Q: The target is bacterial integration host factor subunit alpha: MTLTKAELADILVDKVSNVTKNDAKEIVELFFEEIRSTLASGEEIKISGFGNFQLRDKPQRPGRNPKTGEEVPITARRVVTFHASQKLKSMVEHYYDKQR

The starting nanobody is: QVQLVESGGGLVRTGGSLRLSCAASGSISITSLFKWYRQAPGLQREWIATILYRGFLIYASSVEGRFTGSRENEETVYLYLNNLEPEDTAVYYCEVRSYRERKSYWGQGTQVTVSS

Predicted starting complex, target first:
């Protein structure tokens, strides 16, 4: 089962006292909106104990239309990458070991 | 009606530390967020950190590890500046964004000066 934003909101209501479901939904949405808008503005993000989101600029490079054979350059672009923290990597490794 | 007051700035030597605070007047929703920025003379305003519900924190990579934010309550946030360098000299600003109102409020800023 894949964790969803709706399930995150349910976890918030369960784990944190005095939070309504509507407030939890807004908090979850705000969290991801802030990450999106910050990255879109050109800023990289670090979340302690979780990882960082980095921006990488990829240059224009040659390409070719596979149907016609004509040159069609692949345009320069900016991409987002995620790098897990050591804490996150260790937790994933520990759970894997327990399943043995 | 909604005012932000930053405080805690001052003159400090290289390697020193400061605690900045930002206090909002009026009613602030738990879905509001606070942001810290700085602006050195002649430069563009630089984002430092975003402080969300219950003090969840997102940092600019340039200051991660040296600067730490916290949220005391819905109306007050702090920024701890550690291992300060002359390059950290700037006016530090606080912004609160009300997501529900789609509106931002800004403080007047607090000066931080780091001497070599």
């Amino acid at each position: 089962m894949t964790l969803t934003k709706a399930e995150l909101a349910d976890i918030l209501v369960d784990k944190v006292s005095n939070v309504t479901k509507n407030d939890a939904k807004e908090i979850v949405e705000l969290f991801f909106e802030e990450i999106r808008s910050t990255l879109a503005s050109g800023e990289e993000i670090k979340i302690s104990g979780f990882g960082n989101f980095q921006l990488r600029d990829k240059p224009q490079r040659p390409g070719r239309n596979p149907k016609t054979g004509e040159e069609v350059p692949i345009t320069a672009r900016r991409v987002v990458t995620f790098h897990a923290s050591q804490k996150l990597k260790s937790m994933v490794e520990h759970y894997y070991d327990k399943q043995r | 009606q909604v005012q932000l007051v930053e405080s805690g700035g001052g003159l400090v030597r290289t390697g020193g530390s400061l605690r900045l605070s930002c206090a909002a007047s009026g009613s602030i929703s738990i879905t509001s967020l606070f942001k810290w920025y700085r602006q050195a003379p002649g430069l563009q305003r630089e984002w430092i950190a975003t402080i969300l519900y219950r003090g969840f924190l997102i940092y600019a990579s340039s200051v991660e590890g040296r600067f730490t934010g916290s949220r005391e309550n819905e109306e007050t946030v702090y920024l701890y500046l550690n291992n300060l360098e002359p390059e950290d000299t700037a006016v530090y600003y606080c912004e609160v964004r009300s997501y529900r109102e789609r509106k931002s409020y800004w403080g007047q800023g607090t000066q931080v000066t780091v001497s070599s």

A: All structures and outcomes here come from computational prediction, with nothing measured in an experiment.

Q: Numbering each chain sequentially, what does R97D in the nanobody's CDR3 do?

A: Predicted affinity decreases. Arg97 has no stable contact with the target in the parent, the best design so far, so contacts do not explain the result. The binding site is rich in acidic residues, and exchanging a positive charge for a negative one may be unfavorable even at a distance.

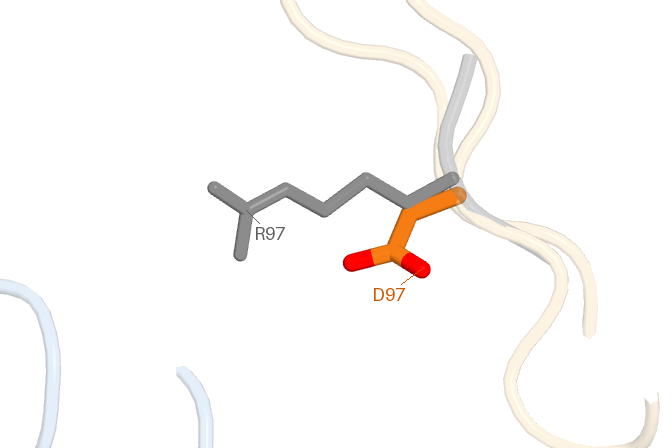
R97D is shown with the old side chain gray and the new one orange; target residues, blue in close-ups, are too distant to appear here. Throughout, dashed lines are the polar contacts of just the one model drawn; the description keeps to bonds found in a majority of the models.

Q: What about T31H in CDR1?

A: It is expected to reduce affinity. Thr31 rests against Glu26 on a target helix, and with histidine the model cannot place the nanobody reliably, so the new contacts are unknown. The ring may need more room than this spot offers.

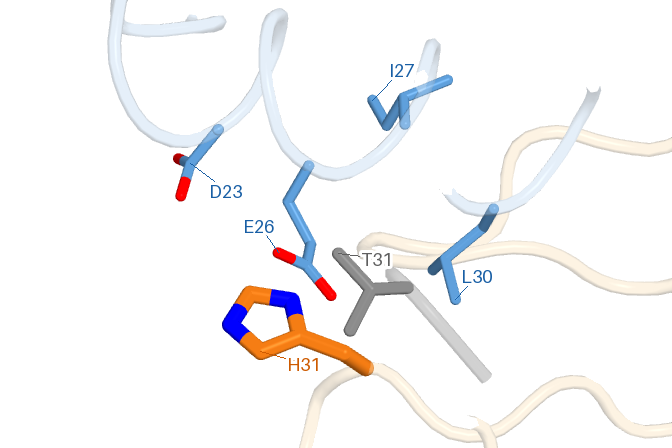
T31H is shown with target residues Asp23, Glu26, Ile27 and Leu30.

Q: How does L33F, also in CDR1, fare?

A: Predicted binding is reduced. Leu33 lies against the target's Leu30 and Glu34, while the variant has no dependable bound structure. Phenylalanine is hydrophobic too, which suggests that its larger, flatter shape is the difficulty.

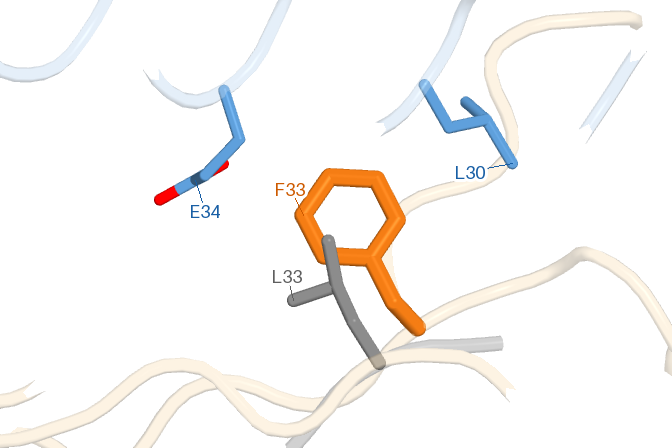
L33F is shown beside the target's Leu30 and Glu34.

Q: And R100L in CDR3?

A: Predicted affinity decreases. Arg100 forms salt bridges with the target's Asp23 and Glu26, about a helical turn apart. The variant's placement is uncertain, but uncharged leucine cannot form either bridge, which probably accounts for the loss.

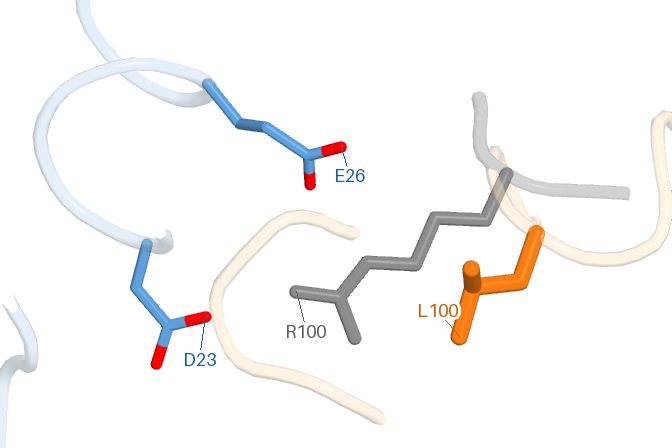
R100L appears with the target's Asp23 and Glu26.

Q: What happens with I58T in CDR2?

A: This replacement is expected to reduce affinity. Ile58 makes a hydrophobic contact with Ile45 on a target strand, and no clear binding mode emerges with threonine. Both side chains branch near the backbone, but threonine is smaller and polar, so it likely covers that surface less well.

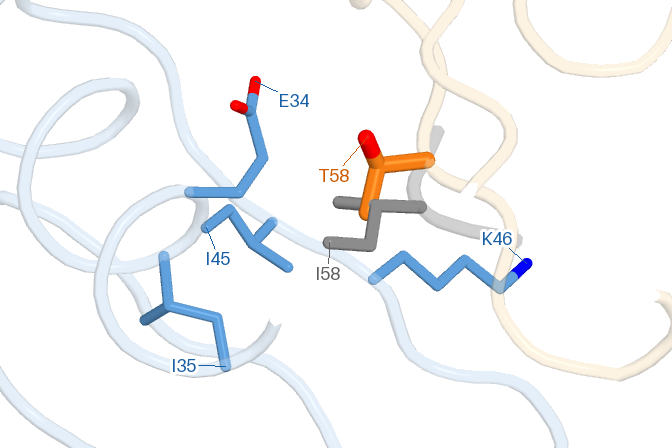
I58T is shown among target residues Glu34, Ile35, Ile45 and Lys46.

Q: What does R100K do?

A: Predicted binding is reduced, and the lysine's contacts cannot be assigned. Since the positive charge remains, charge alone appears insufficient. Arginine's broad guanidinium group donates hydrogen bonds in several directions and may engage the target's Asp23 and Glu26 better than a single amino group can.

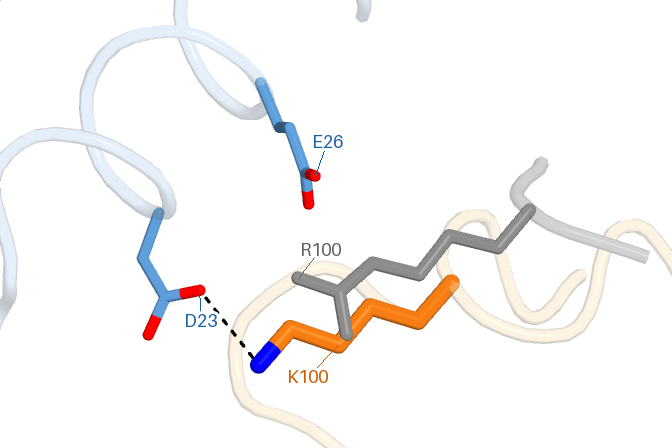
R100K is shown next to the target's Asp23 and Glu26.

Q: What about T31E/T50H/Y59V/Y99V, spanning all three CDRs?

A: Predicted affinity decreases sharply. In the parent, Thr31, Thr50 and Tyr99 touch the target's Glu26, Glu34 and Leu30, respectively, and Tyr59 forms a backbone-to-backbone hydrogen bond with the target's Lys46. The variant yields no trustworthy complex. Its Glu31 might repel the acidic helix and its Val99 might fall short of the surface, but the effects cannot be separated.

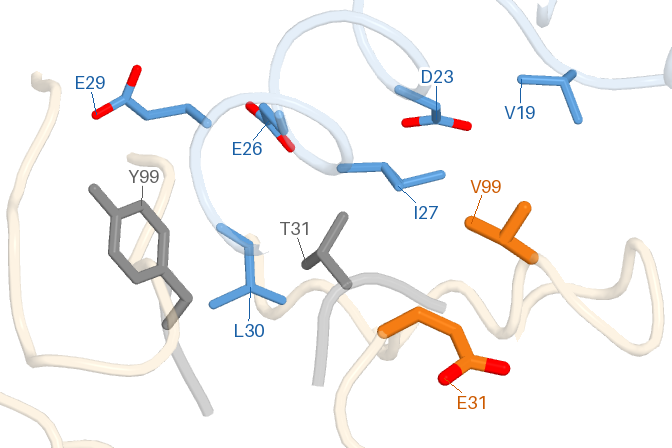
T31E and Y99V are shown with target residues including Asp23, Glu26, Glu29 and Leu30.

Q: How does Y53S in CDR2 turn out?

A: It is expected to reduce affinity. Tyr53 leans on the target's nonpolar Val19 and Ile27. Where serine would sit is unresolved, though it is probably too small to replace the ring's packing.

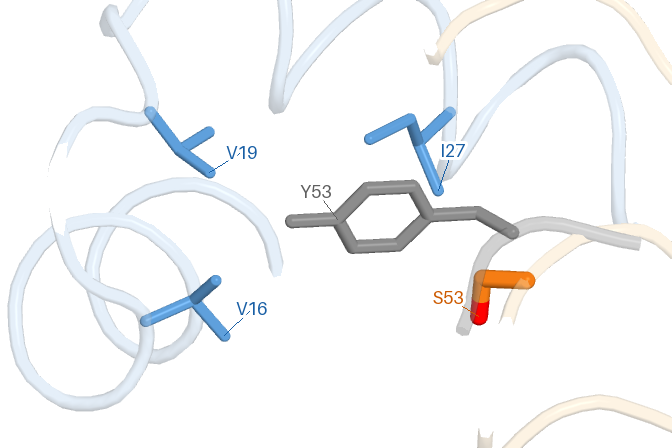
Y53S appears with the target's Val16, Val19 and Ile27.

Q: And R100G?

A: Predicted affinity decreases, with no reliable bound arrangement. Glycine removes the side chain that pairs with the target's Asp23 and Glu26, and may also loosen CDR3. Together with the leucine and lysine variants, this points to a preference for arginine itself.

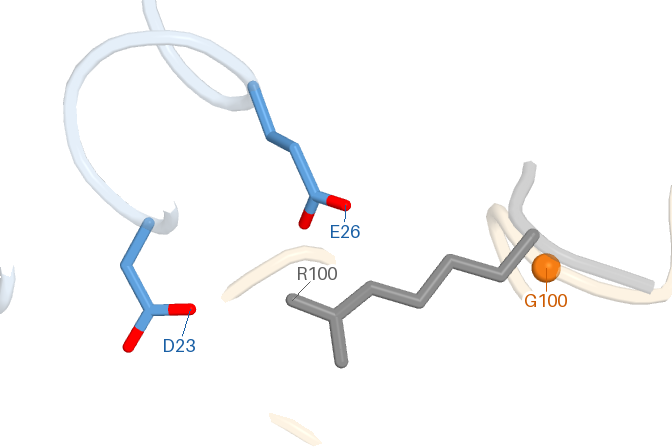
R100G is shown with target residues Asp23 and Glu26.

Q: What does K35R in CDR1 do?

A: Predicted affinity increases, and this variant becomes the parent. Lys35 forms a salt bridge with the target's Glu34, and Arg35 keeps it. Elsewhere, the nanobody's Tyr53 loses contact with the target's Val19. These contacts do not explain the gain, although arginine's reach and its ability to form paired hydrogen bonds may give the bridge better geometry.

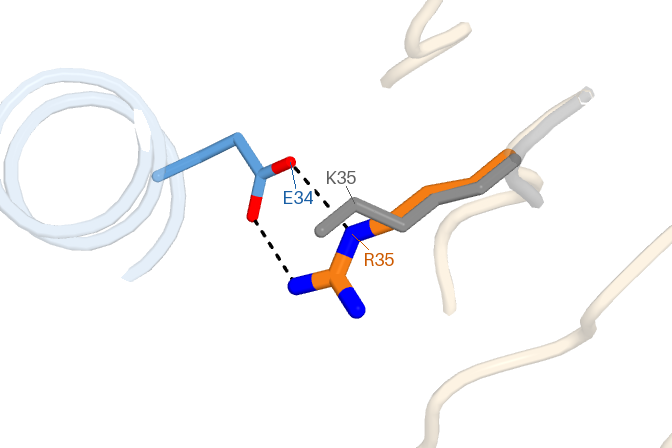
K35R is shown beside the target's Glu34.

Q: On that parent, what is the effect of T31I?

A: Predicted binding is greatly reduced. In this parent, Thr31 both touches the target's Glu26 and hydrogen bonds to it. The variant cannot be positioned with confidence, but isoleucine has no hydroxyl to offer and adds nonpolar bulk, a likely mismatch beside a carboxylate.

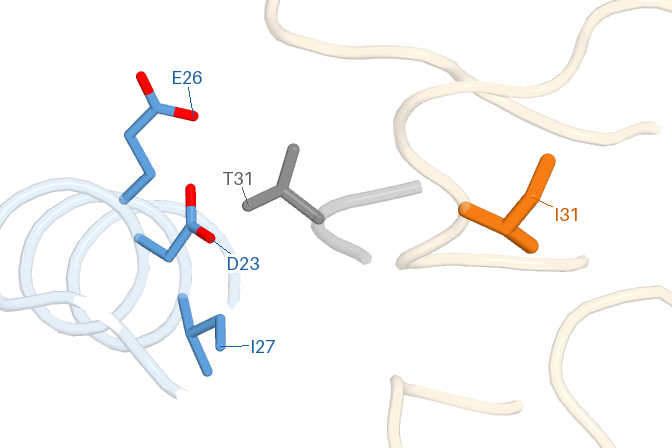
T31I, laid onto the parent's pose, is shown with the target's Asp23, Glu26 and Ile27.

Q: And T31H, now with Arg35 present?

A: Predicted affinity decreases steeply, and again no dependable complex emerges. Histidine can form hydrogen bonds, yet it is disfavored in both backgrounds. The contact with the target's Glu26 therefore seems to call for a compact side chain as well as a polar one.

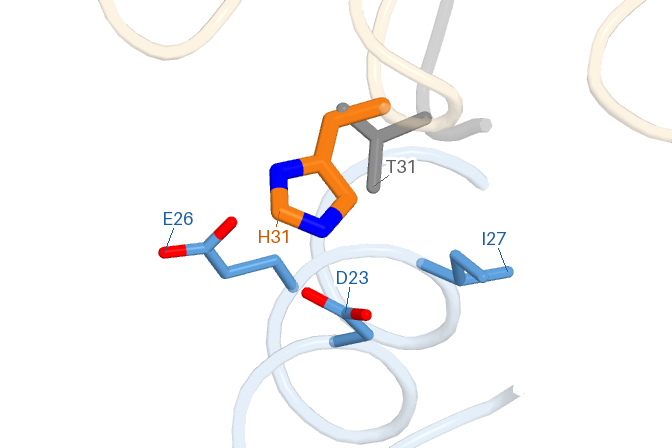
T31H appears with target residues Asp23, Glu26 and Ile27.

Q: What about T31H/F56L/L57I/I58L, in CDR1 and CDR2?

A: The combination is expected to reduce affinity substantially. Besides Thr31, it replaces Phe56, which meets the target's Phe31; Leu57, which only grazes the target's Lys46; and Ile58, which meets the target's Ile45. The new contacts are uncertain. Because T31H alone produces a large drop, this variant says little about the CDR2 replacements.

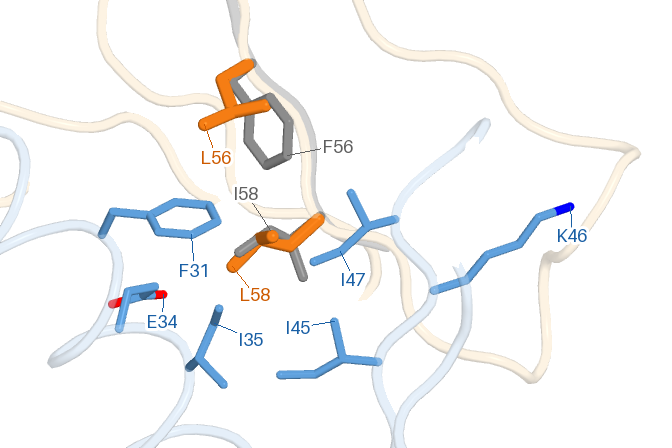
I58L and F56L are shown with target residues including Phe31, Ile35, Ile45 and Ile47.

Q: How does I58M fare?

A: Predicted binding is greatly improved, and Met58 joins Arg35 in the parent. Where Ile58 engages only the target's Ile45, methionine keeps that contact and adds the target's Phe31, Glu34, Ile35 and Ile47. Its longer, unbranched side chain appears flexible enough to reach into a mostly hydrophobic pocket between helix and strand. That would also fit the loss with short, polar threonine.

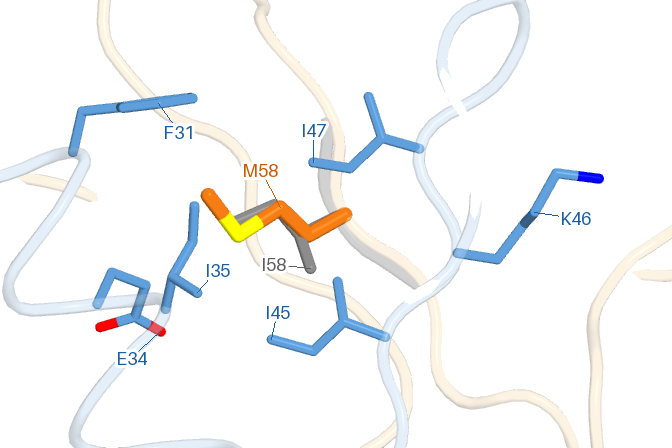
I58M is shown among the target's Phe31, Glu34, Ile35, Ile45, Lys46 and Ile47.

Q: What happens with I30V/T31S/L52V/R54K, across CDR1 and CDR2?

A: Predicted affinity increases, and all four replacements pass into the parent. Like the residues they replace, Val30 touches the target's Asp23, Ser31 hydrogen bonds to the target's Glu26, and Val52 sits against the target's Phe31. Arg54 just brushes the target's Val16, whereas Lys54 has no persistent partner. The nanobody's Phe56 also gains contact with the target's Ile27 and loses it with Ile47.

Smaller side chains may let the loops settle more comfortably, but the contacts change little and no single replacement can be credited. Serine does retain the small size and hydroxyl of threonine.

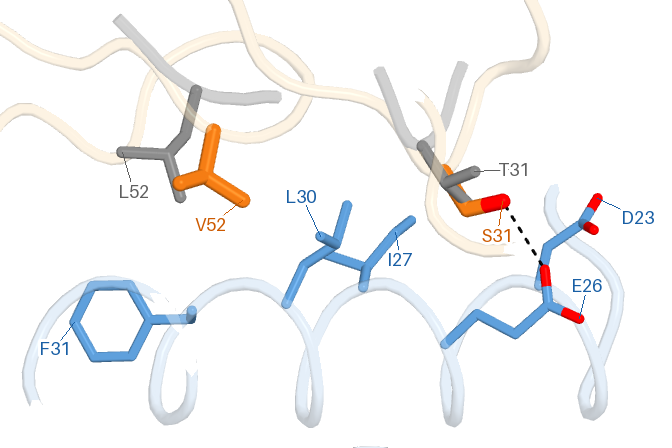
T31S and L52V are shown with the target's Asp23, Glu26, Ile27, Leu30 and Phe31.

Q: What does T50I in CDR2 do?

A: It is expected to reduce affinity. Thr50 lies against the target's Glu34 and hydrogen bonds to it, while Ile50 only skims the target's Glu34 and Thr38. The nanobody's Arg97 gains a salt bridge to that glutamate, but Met58 loses contact with it, and framework Glu64 loses its bridge to the target's Lys46. Exchanging the hydroxyl for nonpolar bulk seems to disturb the wider interface more than the new bridge can offset.

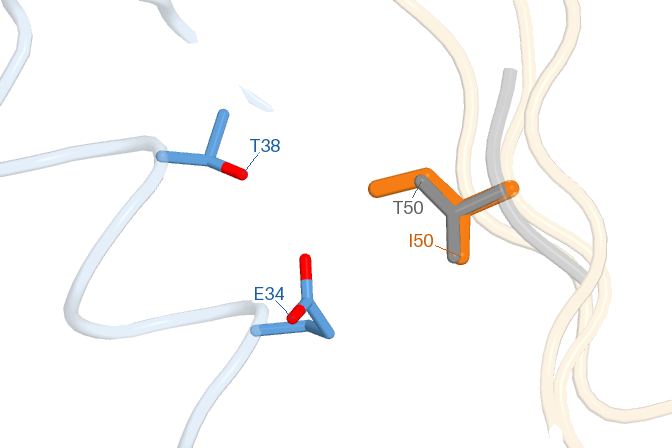
T50I appears beside the target's Glu34 and Thr38.

Q: And L33I/V52L/M58I/Y99P?

A: Predicted affinity decreases markedly, leaving the binding mode unresolved. Positions 52 and 58 return to their starting residues, and giving up Met58 probably costs its pocket contacts. Leu33 in the parent covers the target's Leu30 and Glu34, while Tyr99 spreads over the target's Glu26, Glu29 and Leu30. Proline removes that aromatic surface and could bend CDR3, though each replacement's share is unknown.

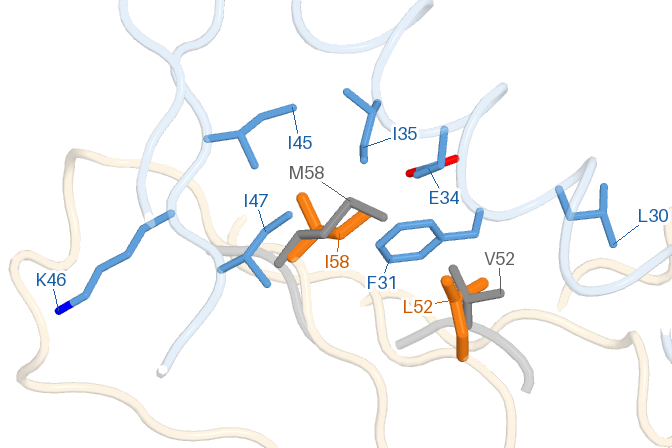
M58I and V52L are shown with target residues including Leu30, Phe31, Ile35 and Ile45.

Q: What about M58R?

A: Predicted binding is strongly reduced. Met58 nestles among the target's Phe31, Glu34, Ile35 and Ile45, and arginine gives no convincing bound structure. It is long and flexible too, but burying its charge among mostly nonpolar residues is probably costly, even with a glutamate nearby.

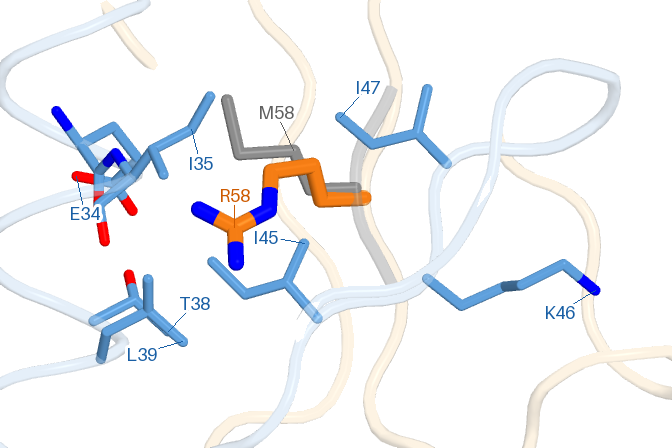
M58R, laid onto the parent's pose, is shown with target residues including Glu34, Ile35, Leu39 and Ile45.

Q: Which design comes out best overall?

A: The one carrying I30V/T31S/K35R/L52V/R54K/I58M. Its predicted binding is greatly improved over the start, and its interface is modelled with confidence.

Its sequence is: QVQLVESGGGLVRTGGSLRLSCAASGSISVSSLFRWYRQAPGLQREWIATIVYKGFLMYASSVEGRFTGSRENEETVYLYLNNLEPEDTAVYYCEVRSYRERKSYWGQGTQVTVSS

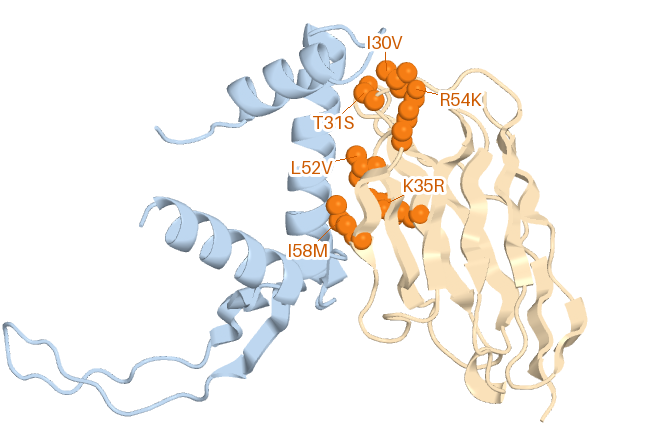
The whole final complex shows the target in pale blue and the nanobody in pale orange, with side chains that differ from the start as orange spheres.

Q: What does this target want from a binder?

A: The predictions favor hydrophobic packing bordered by partners for the target's acidic residues. The clearest preference is for flexible, nonpolar methionine at binder position 58, reaching the target's Phe31, Ile35 and Ile45. The binder's Leu33, Val52, Tyr53, Phe56 and Tyr99 cover the helical face around the target's Ile27, Leu30 and Phe31.

For the target's Glu26 and Glu34, they favor an arginine and a small hydroxyl side chain each: the binder's Arg100 and Ser31 for the former, Arg35 and Thr50 for the latter. The binder's Trp47 also meets the target's Thr38 and Glu43, and its Tyr59 backbone and Glu64 hold the target's Lys46, though no variant isolates these contributions.

On the binder, the predictions disfavor bulky residues at 31, phenylalanine at 33, isoleucine at 50, serine at 53, threonine or arginine at 58, aspartate at 97, and exchanging Arg100 even for lysine.